Scientist: The target is a DUF493 domain-containing protein from an Anaerolineaceae bacterium: MDEQSQPQLEFPLLFPLRIIGEEAEDFEEFVLEIVRRHVPDLLSENVVSRLSREQRYRSISVEFIAQNRAQVDNLCQELSQHKRIKMLL

The starting nanobody, numbered sequentially along its chain, is: EVQLQESGGGLVQAGGSLRLSCAASGRTFSIALTGWFRQAPGKEREFVAEIRKILGFTYYADSVKGRFTISRDNAKNTVYLQMNSLKPEDTAVYYCAAVGEDQEEYGYWGQGTQVTVSS

Colleague: Every structure and outcome here is predicted, and none comes from measurement.

Scientist: Does V99K+E104S+Y106F reduce binding to the target?

Colleague: Yes, it reduces predicted binding. In the binder's CDR3, Val99 rests against target Met87 and Leu89, Tyr106 against Met87, and Glu104 against Ile20, Ser52 and Tyr57. The candidate has no reliable placement on the target. Putting a charge among greasy side chains could be costly, but these swaps can't be judged separately. The starting design remains the parent.

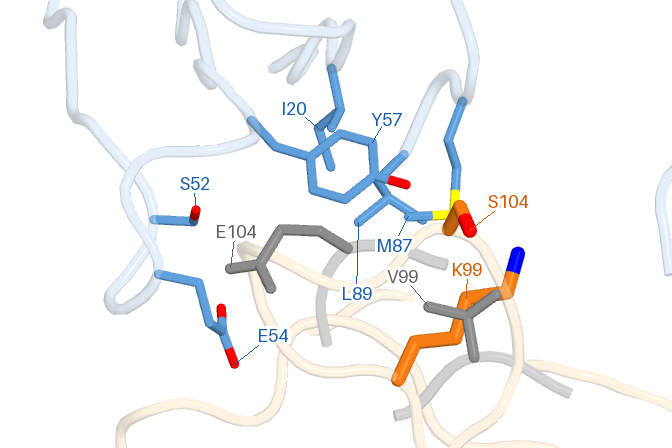
E104S and V99K with target Ile20, Tyr57, Met87 and Leu89; old side chains are gray, new ones orange and target residues blue. The close-ups each come from a single predicted structure, whose polar contacts are dashed; the description keeps to bonds found in a majority of the models.

Scientist: How does V99F fare compared with the parent?

Colleague: It fares worse in the prediction, with no dependable binding arrangement. Phenylalanine is hydrophobic like valine but much larger, so I infer that the space beside target Met87 and Leu89 suits a compact side chain.

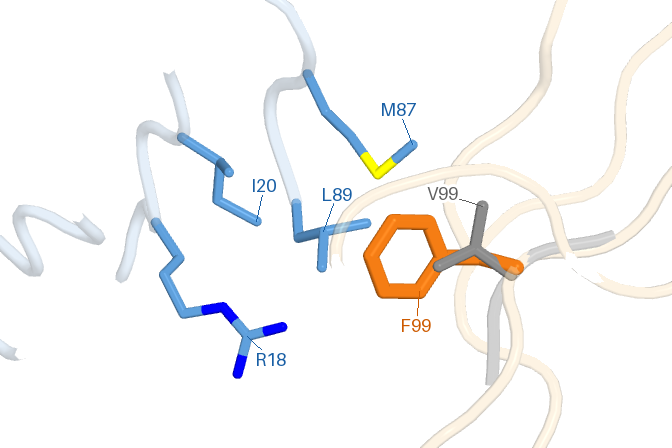
V99F, overlaid on the parent's pose, with target Arg18, Ile20, Met87 and Leu89.

Scientist: Is binding lost with Y106L?

Colleague: Yes, predicted binding declines. The binder's Tyr106 lies against target Met87, and aromatic rings often pair well with methionine's sulfur. Leucine offers no such flat face, which may be why the complex becomes uncertain.

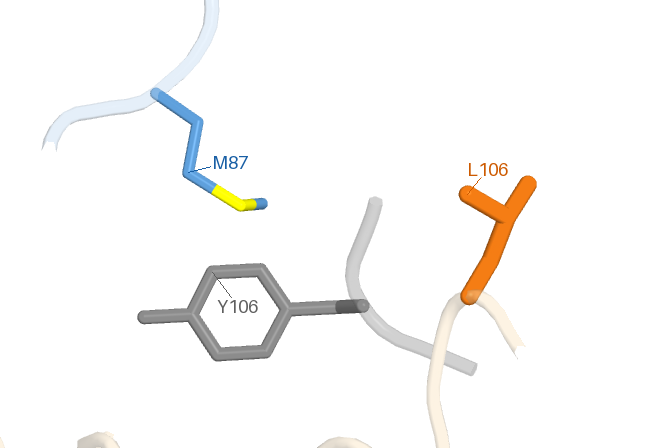
Y106L, overlaid on the parent's pose, with target Met87.

Scientist: Is Y106Q likely to hurt the interaction?

Colleague: Yes, it likely hurts it, and again no convincing complex emerges. Glutamine can hydrogen-bond, as tyrosine can, but it has no ring to cover target Met87. With both a greasy and a polar replacement falling short, the ring probably matters. The parent keeps Tyr106.

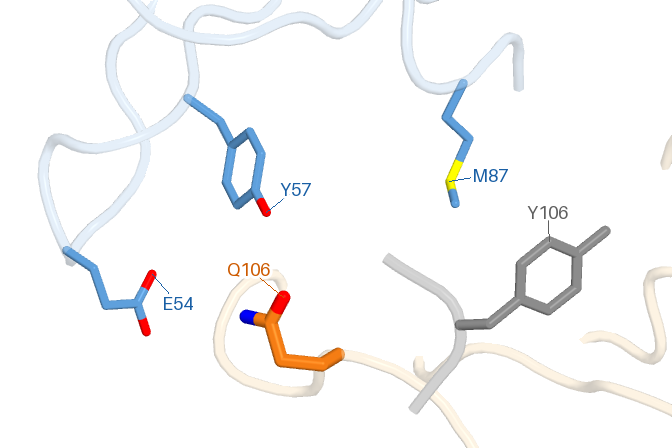
Y106Q, overlaid on the parent's pose, with target Glu54, Tyr57 and Met87.

Scientist: Does L55V+E104F strengthen binding?

Colleague: Yes, it strengthens predicted binding. In CDR2, Val55 keeps leucine's contacts with target Leu9 and Phe15. In CDR3, Phe104 retains Ile20, Ser52 and Tyr57 and extends to Arg50, Leu51, Arg58 and Ser59 on the target's strands. It also removes a negative charge near target Glu54. Broader packing and less repulsion are plausible causes, though neither swap appears alone. This candidate becomes the parent.

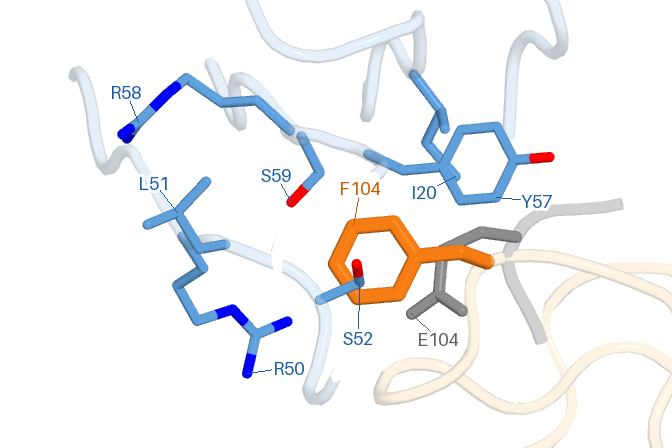
E104F with target Ile20, Arg50, Leu51, Ser52, Tyr57, Arg58 and Ser59.

Scientist: What is your best estimate for R52F: does it strengthen, weaken or preserve binding?

Colleague: It weakens it, by this estimate. Arg52, in the binder's CDR2, leans on target Leu89 in this parent. With phenylalanine there, the binder's position is uncertain. A rigid ring may fit poorly where a flexible chain can bend around the target's end.

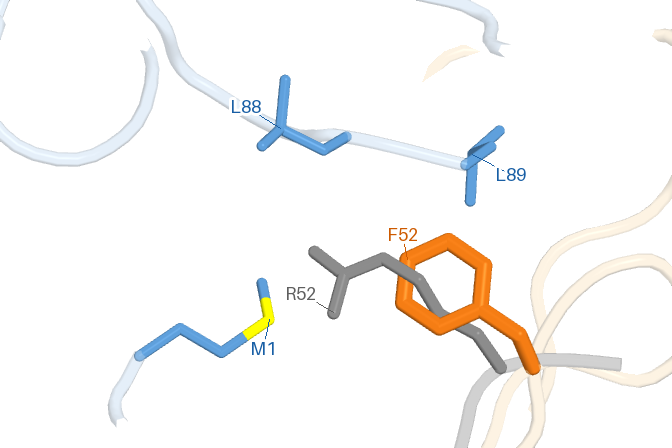
R52F with target Met1, Leu88 and Leu89.

Scientist: Does L33M+F57A reduce binding?

Colleague: No, predicted binding holds. Met33 in CDR1 meets target Met87 and Leu89, as leucine does. Ala57 in CDR2 gives up phenylalanine's contacts with Arg69, Val72, Asp73 and Cys76 on a target helix. The binder shifts, though, and its Ile54 reaches target Phe15, which may compensate. With no clear gain, the parent stays.

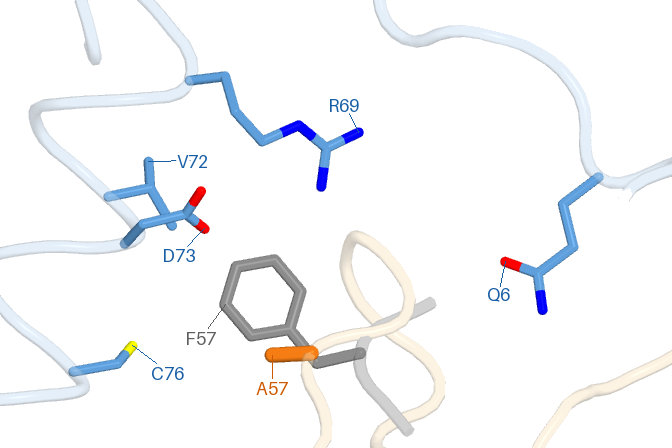
F57A with target Gln6, Arg69, Val72, Asp73 and Cys76.

Scientist: How does I54V+F104L compare with the parent?

Colleague: It fares worse, by the prediction, and cannot be placed with confidence. The binder's Ile54 touches target Pro16, while its Phe104 spreads across Ile20 and the neighboring strands. Both swaps shrink a hydrophobic side chain, so either could leave a gap.

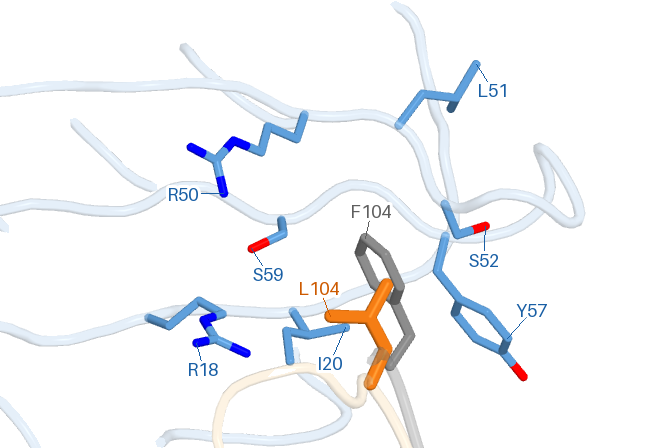
F104L with target Ile20, Arg50, Ser52, Tyr57 and Ser59.

Scientist: Is binding lost with R52W+G56W+E101Y?

Colleague: Yes, computed binding declines. In the parent, Arg52 contacts target Leu89, Gly56 grazes Gln6 and Pro7, and the backbone of Glu101 hydrogen-bonds to Arg18. So much added aromatic bulk may crowd the interface, but without a trustworthy complex I can't single out a swap.

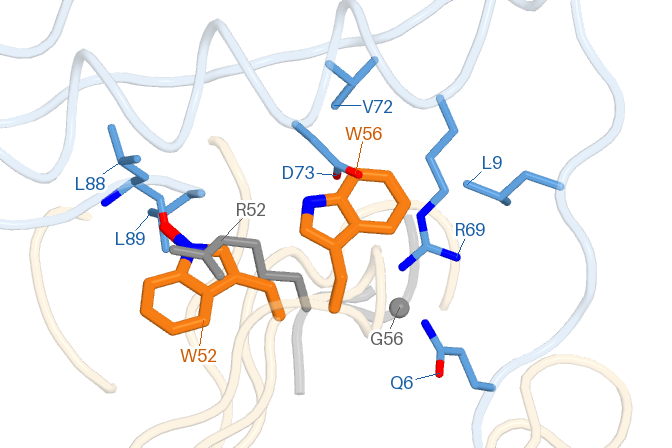
R52W and G56W with target Gln6, Leu9, Arg69, Leu88 and Leu89.

Scientist: Is L33Y likely to hurt the interaction?

Colleague: Yes, it likely hurts it a great deal, leaving no credible binding arrangement. The binder's Leu33 shares target Met87 and Leu89 with its Val99. Methionine was tolerated here alongside another swap, so the trouble is probably tyrosine's broad ring or its hydroxyl in a snug, greasy spot.

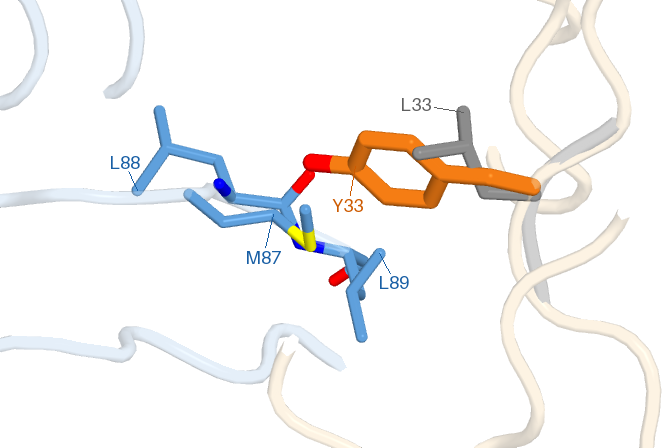
L33Y, overlaid on the parent's pose, with target Met87, Leu88 and Leu89.

Scientist: Does F57I+V99N strengthen binding?

Colleague: No, predicted binding gets far weaker, and the fit is unresolved. The candidate loses the ring against the target helix and puts a polar amide beside target Met87 and Leu89. Since an earlier candidate managed with alanine at binder position 57, I suspect Asn99, though isoleucine could bring problems of its own.

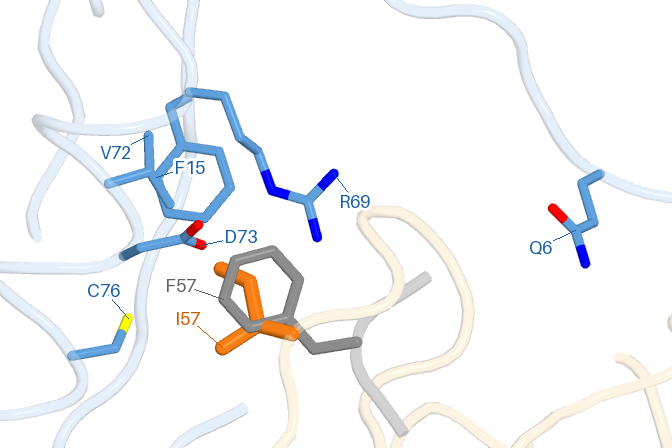
F57I with target Phe15, Arg69, Val72, Asp73 and Cys76.

Scientist: Would you estimate that V99L+D102H strengthens, weakens or preserves binding?

Colleague: It weakens it, by this estimate, with no well-defined complex. Leucine changes the size and branching of the side chain facing target Met87 and Leu89. Histidine removes the negative charge with which the binder's Asp102 forms a salt bridge to target Arg50. Either could contribute.

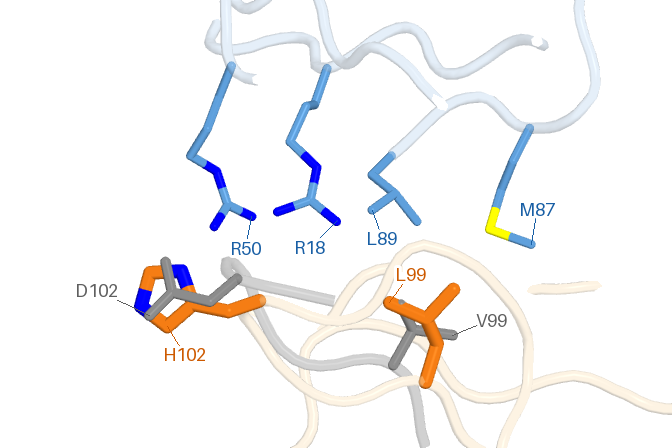
V99L and D102H with target Arg18, Arg50, Met87 and Leu89.

Scientist: Does R52M+T58P reduce binding?

Colleague: No, it greatly increases predicted binding. Where the binder's Arg52 meets only target Leu89, Met52 reaches Phe15 and Leu88 too. A flexible, uncharged chain seems well suited to that hydrophobic cluster. Pro58 loses threonine's faint contact with target Gln6, but it may shape CDR2, so the credit stays shared. Nearby, the binder's Val55 gains contact with target Val72 and a backbone hydrogen bond to Arg69, while its Phe57 lets go of both residues. This is the new parent.

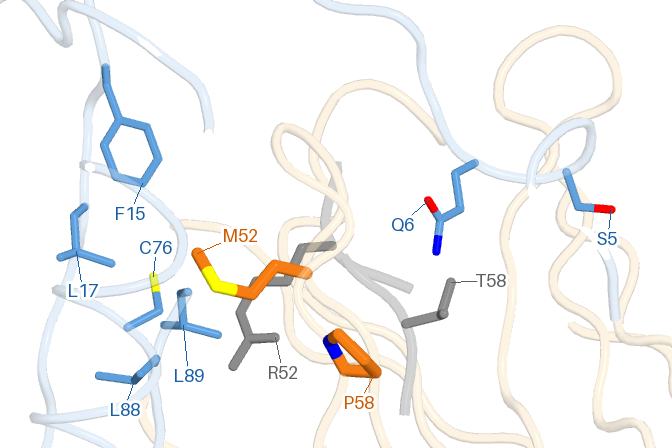
R52M and T58P with target Gln6, Phe15, Leu88 and Leu89.

Scientist: How does E101R+F104L+Y106F fare against that parent?

Colleague: It fares far worse in the prediction. The binder's Arg101 keeps the backbone hydrogen bond to target Arg18, and Phe106 still touches Met87. Leu104, however, retains only target Ile20 and Ser52 from phenylalanine's broad patch. That is the visible loss, although this candidate can't establish it as the cause.

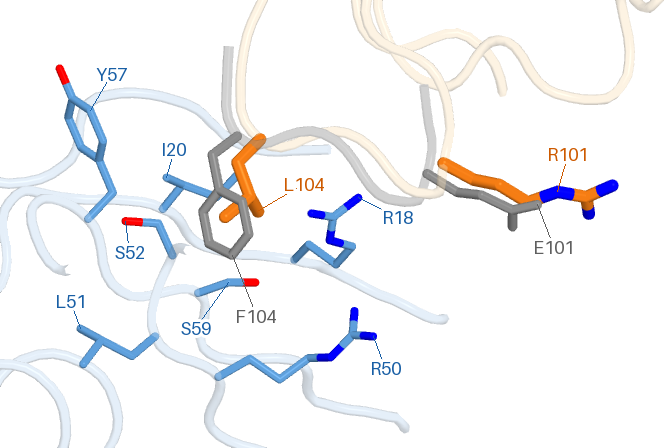
F104L and E101R with target Arg18, Ile20, Arg50, Ser52 and Tyr57.

Scientist: Is binding lost with F104L alone?

Colleague: Yes, predicted binding declines sharply. Leucine again holds target Ile20 and Ser52 but misses Arg50, Leu51, Tyr57, Arg58 and Ser59. The binder's Met52 also loses target Phe15. This swap suffices for a large drop, suggesting that the site needs the ring's breadth as well as its greasiness.

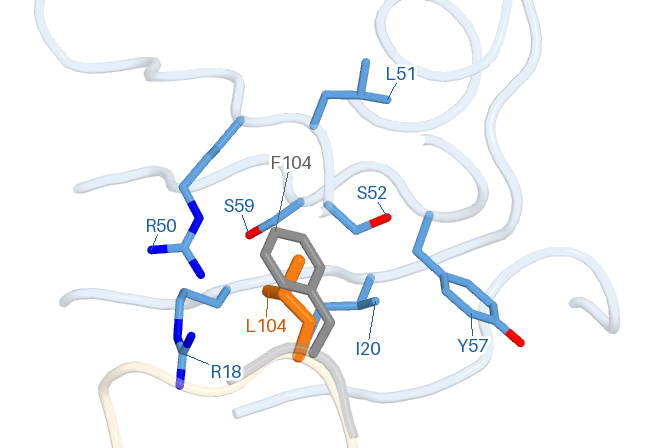
F104L with target Ile20, Arg50, Leu51, Ser52, Tyr57 and Ser59.

Scientist: Is E101R alone likely to hurt the interaction?

Colleague: No, it should actually help. The hydrogen bond to target Arg18 uses the binder's backbone, so it survives the charge reversal. Next door, the binder's Asp102 regains its salt bridge to target Arg50. Arginine makes no new contact itself, so the benefit may be indirect, perhaps through how CDR3 sits. The swap carries forward into the parent.

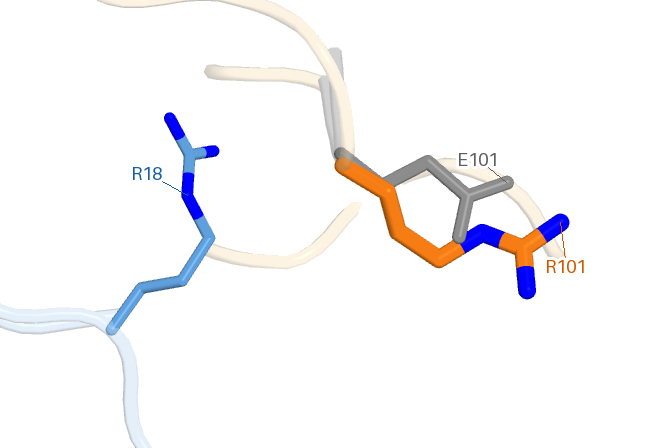
E101R with target Arg18.

Scientist: Does F57L+F104L strengthen binding?

Colleague: No, binding is predicted to get much weaker, with no settled position on the target. The binder's Phe57 now lies along target Asp73, Cys76 and Gln77, and Phe104 covers the patch around Ile20. Both rings go, but F104L is already damaging by itself, so this says little about Leu57.

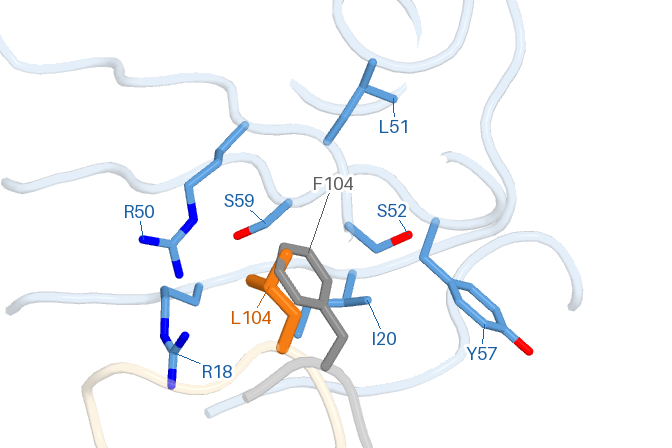
F104L with target Arg18, Ile20, Arg50, Ser52 and Tyr57.

Scientist: What is your estimate for Y59K+D102S+Q103E: stronger, weaker or preserved binding?

Colleague: Stronger, by this estimate. In CDR2, Lys59 trades tyrosine's contact with target Ser80 for a light brush against Lys86. In CDR3, Ser102 replaces the salt bridge to target Arg50 with a backbone hydrogen bond, and Glu103 keeps the backbone bond to Arg18. Glutamate might suit the nearby target arginines, but the contacts don't clearly explain the gain. All three swaps enter the parent.

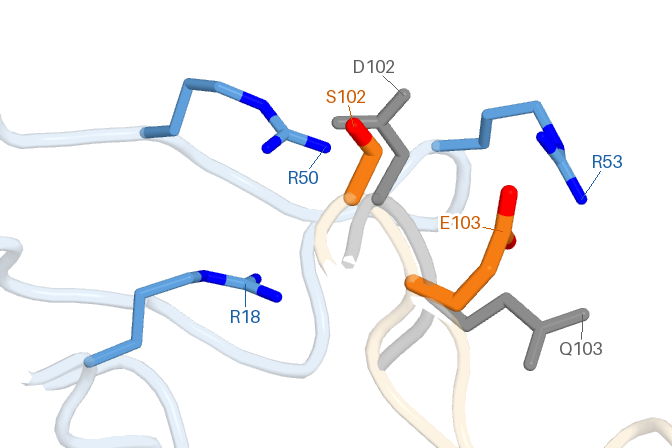
Q103E and D102S with target Arg18, Arg50 and Arg53.

Scientist: Does G56P+V99F reduce binding?

Colleague: Yes, it greatly reduces predicted binding. The binder's Pro56 forms a backbone hydrogen bond to target Arg69, which glycine only skims, and Phe99 adds Ile20 to Met87 and Leu89. Yet the binder's Val55 loses its bond to Arg69, and Met52 loses Phe15. The larger ring or stiffer loop may displace CDR2, and V99F has already fared worse alone. The parent stays.

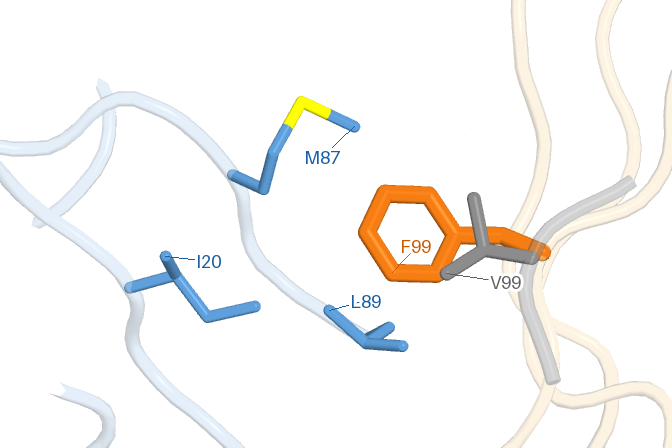
V99F with target Ile20, Met87 and Leu89.

Scientist: Which design comes out best overall?

Colleague: The one carrying R52M+L55V+T58P+Y59K+E101R+D102S+Q103E+E104F. It is predicted to bind far better than the start, with a confidently modelled interface: EVQLQESGGGLVQAGGSLRLSCAASGRTFSIALTGWFRQAPGKEREFVAEIMKIVGFPKYADSVKGRFTISRDNAKNTVYLQMNSLKPEDTAVYYCAAVGRSEFEYGYWGQGTQVTVSS

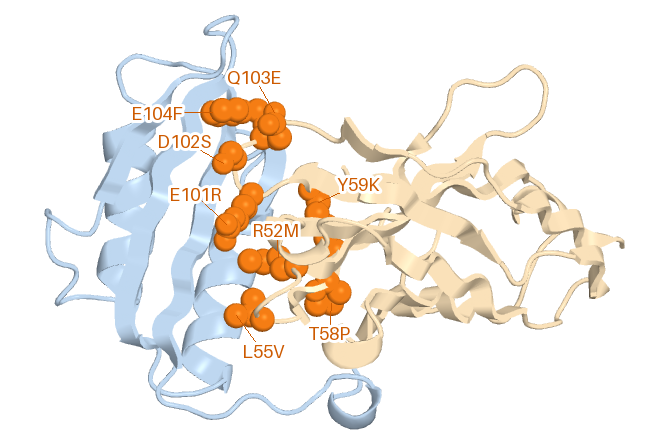
The whole final complex, target pale blue and binder pale orange, with side chains that differ from the start as orange spheres.

Scientist: So what does this target want from a binder?

Colleague: The predictions favor shape-matched hydrophobic contacts. They favor a broad ring at binder position 104, over target Ile20 and the strands bearing Arg50 and Tyr57. Around target Met87 and Leu89, they favor compact Val99, aliphatic Leu33 and aromatic Tyr106. In CDR2, flexible Met52 suits target Phe15, Leu88 and Leu89, while Ile54 covers Pro16 and Val55 meets Leu9, Phe15 and Val72. Met52 and Val55 each arrive with another swap, so their individual value is inferred. The binder's Phe57 lines the target helix but seems less essential.

Binder positions 101 to 103 hold target Arg18 and Arg50 through backbone hydrogen bonds, leaving room for varied polar side chains. Arginine is favored at 101, and the salt bridge at 102 appears dispensable.

The predictions argue against aromatic bulk at binder positions 33, 52 and 99, and against leucine in place of the ring at 104 or 106. Glutamine at 106 is also disfavored, as probably is any polar side chain at 99.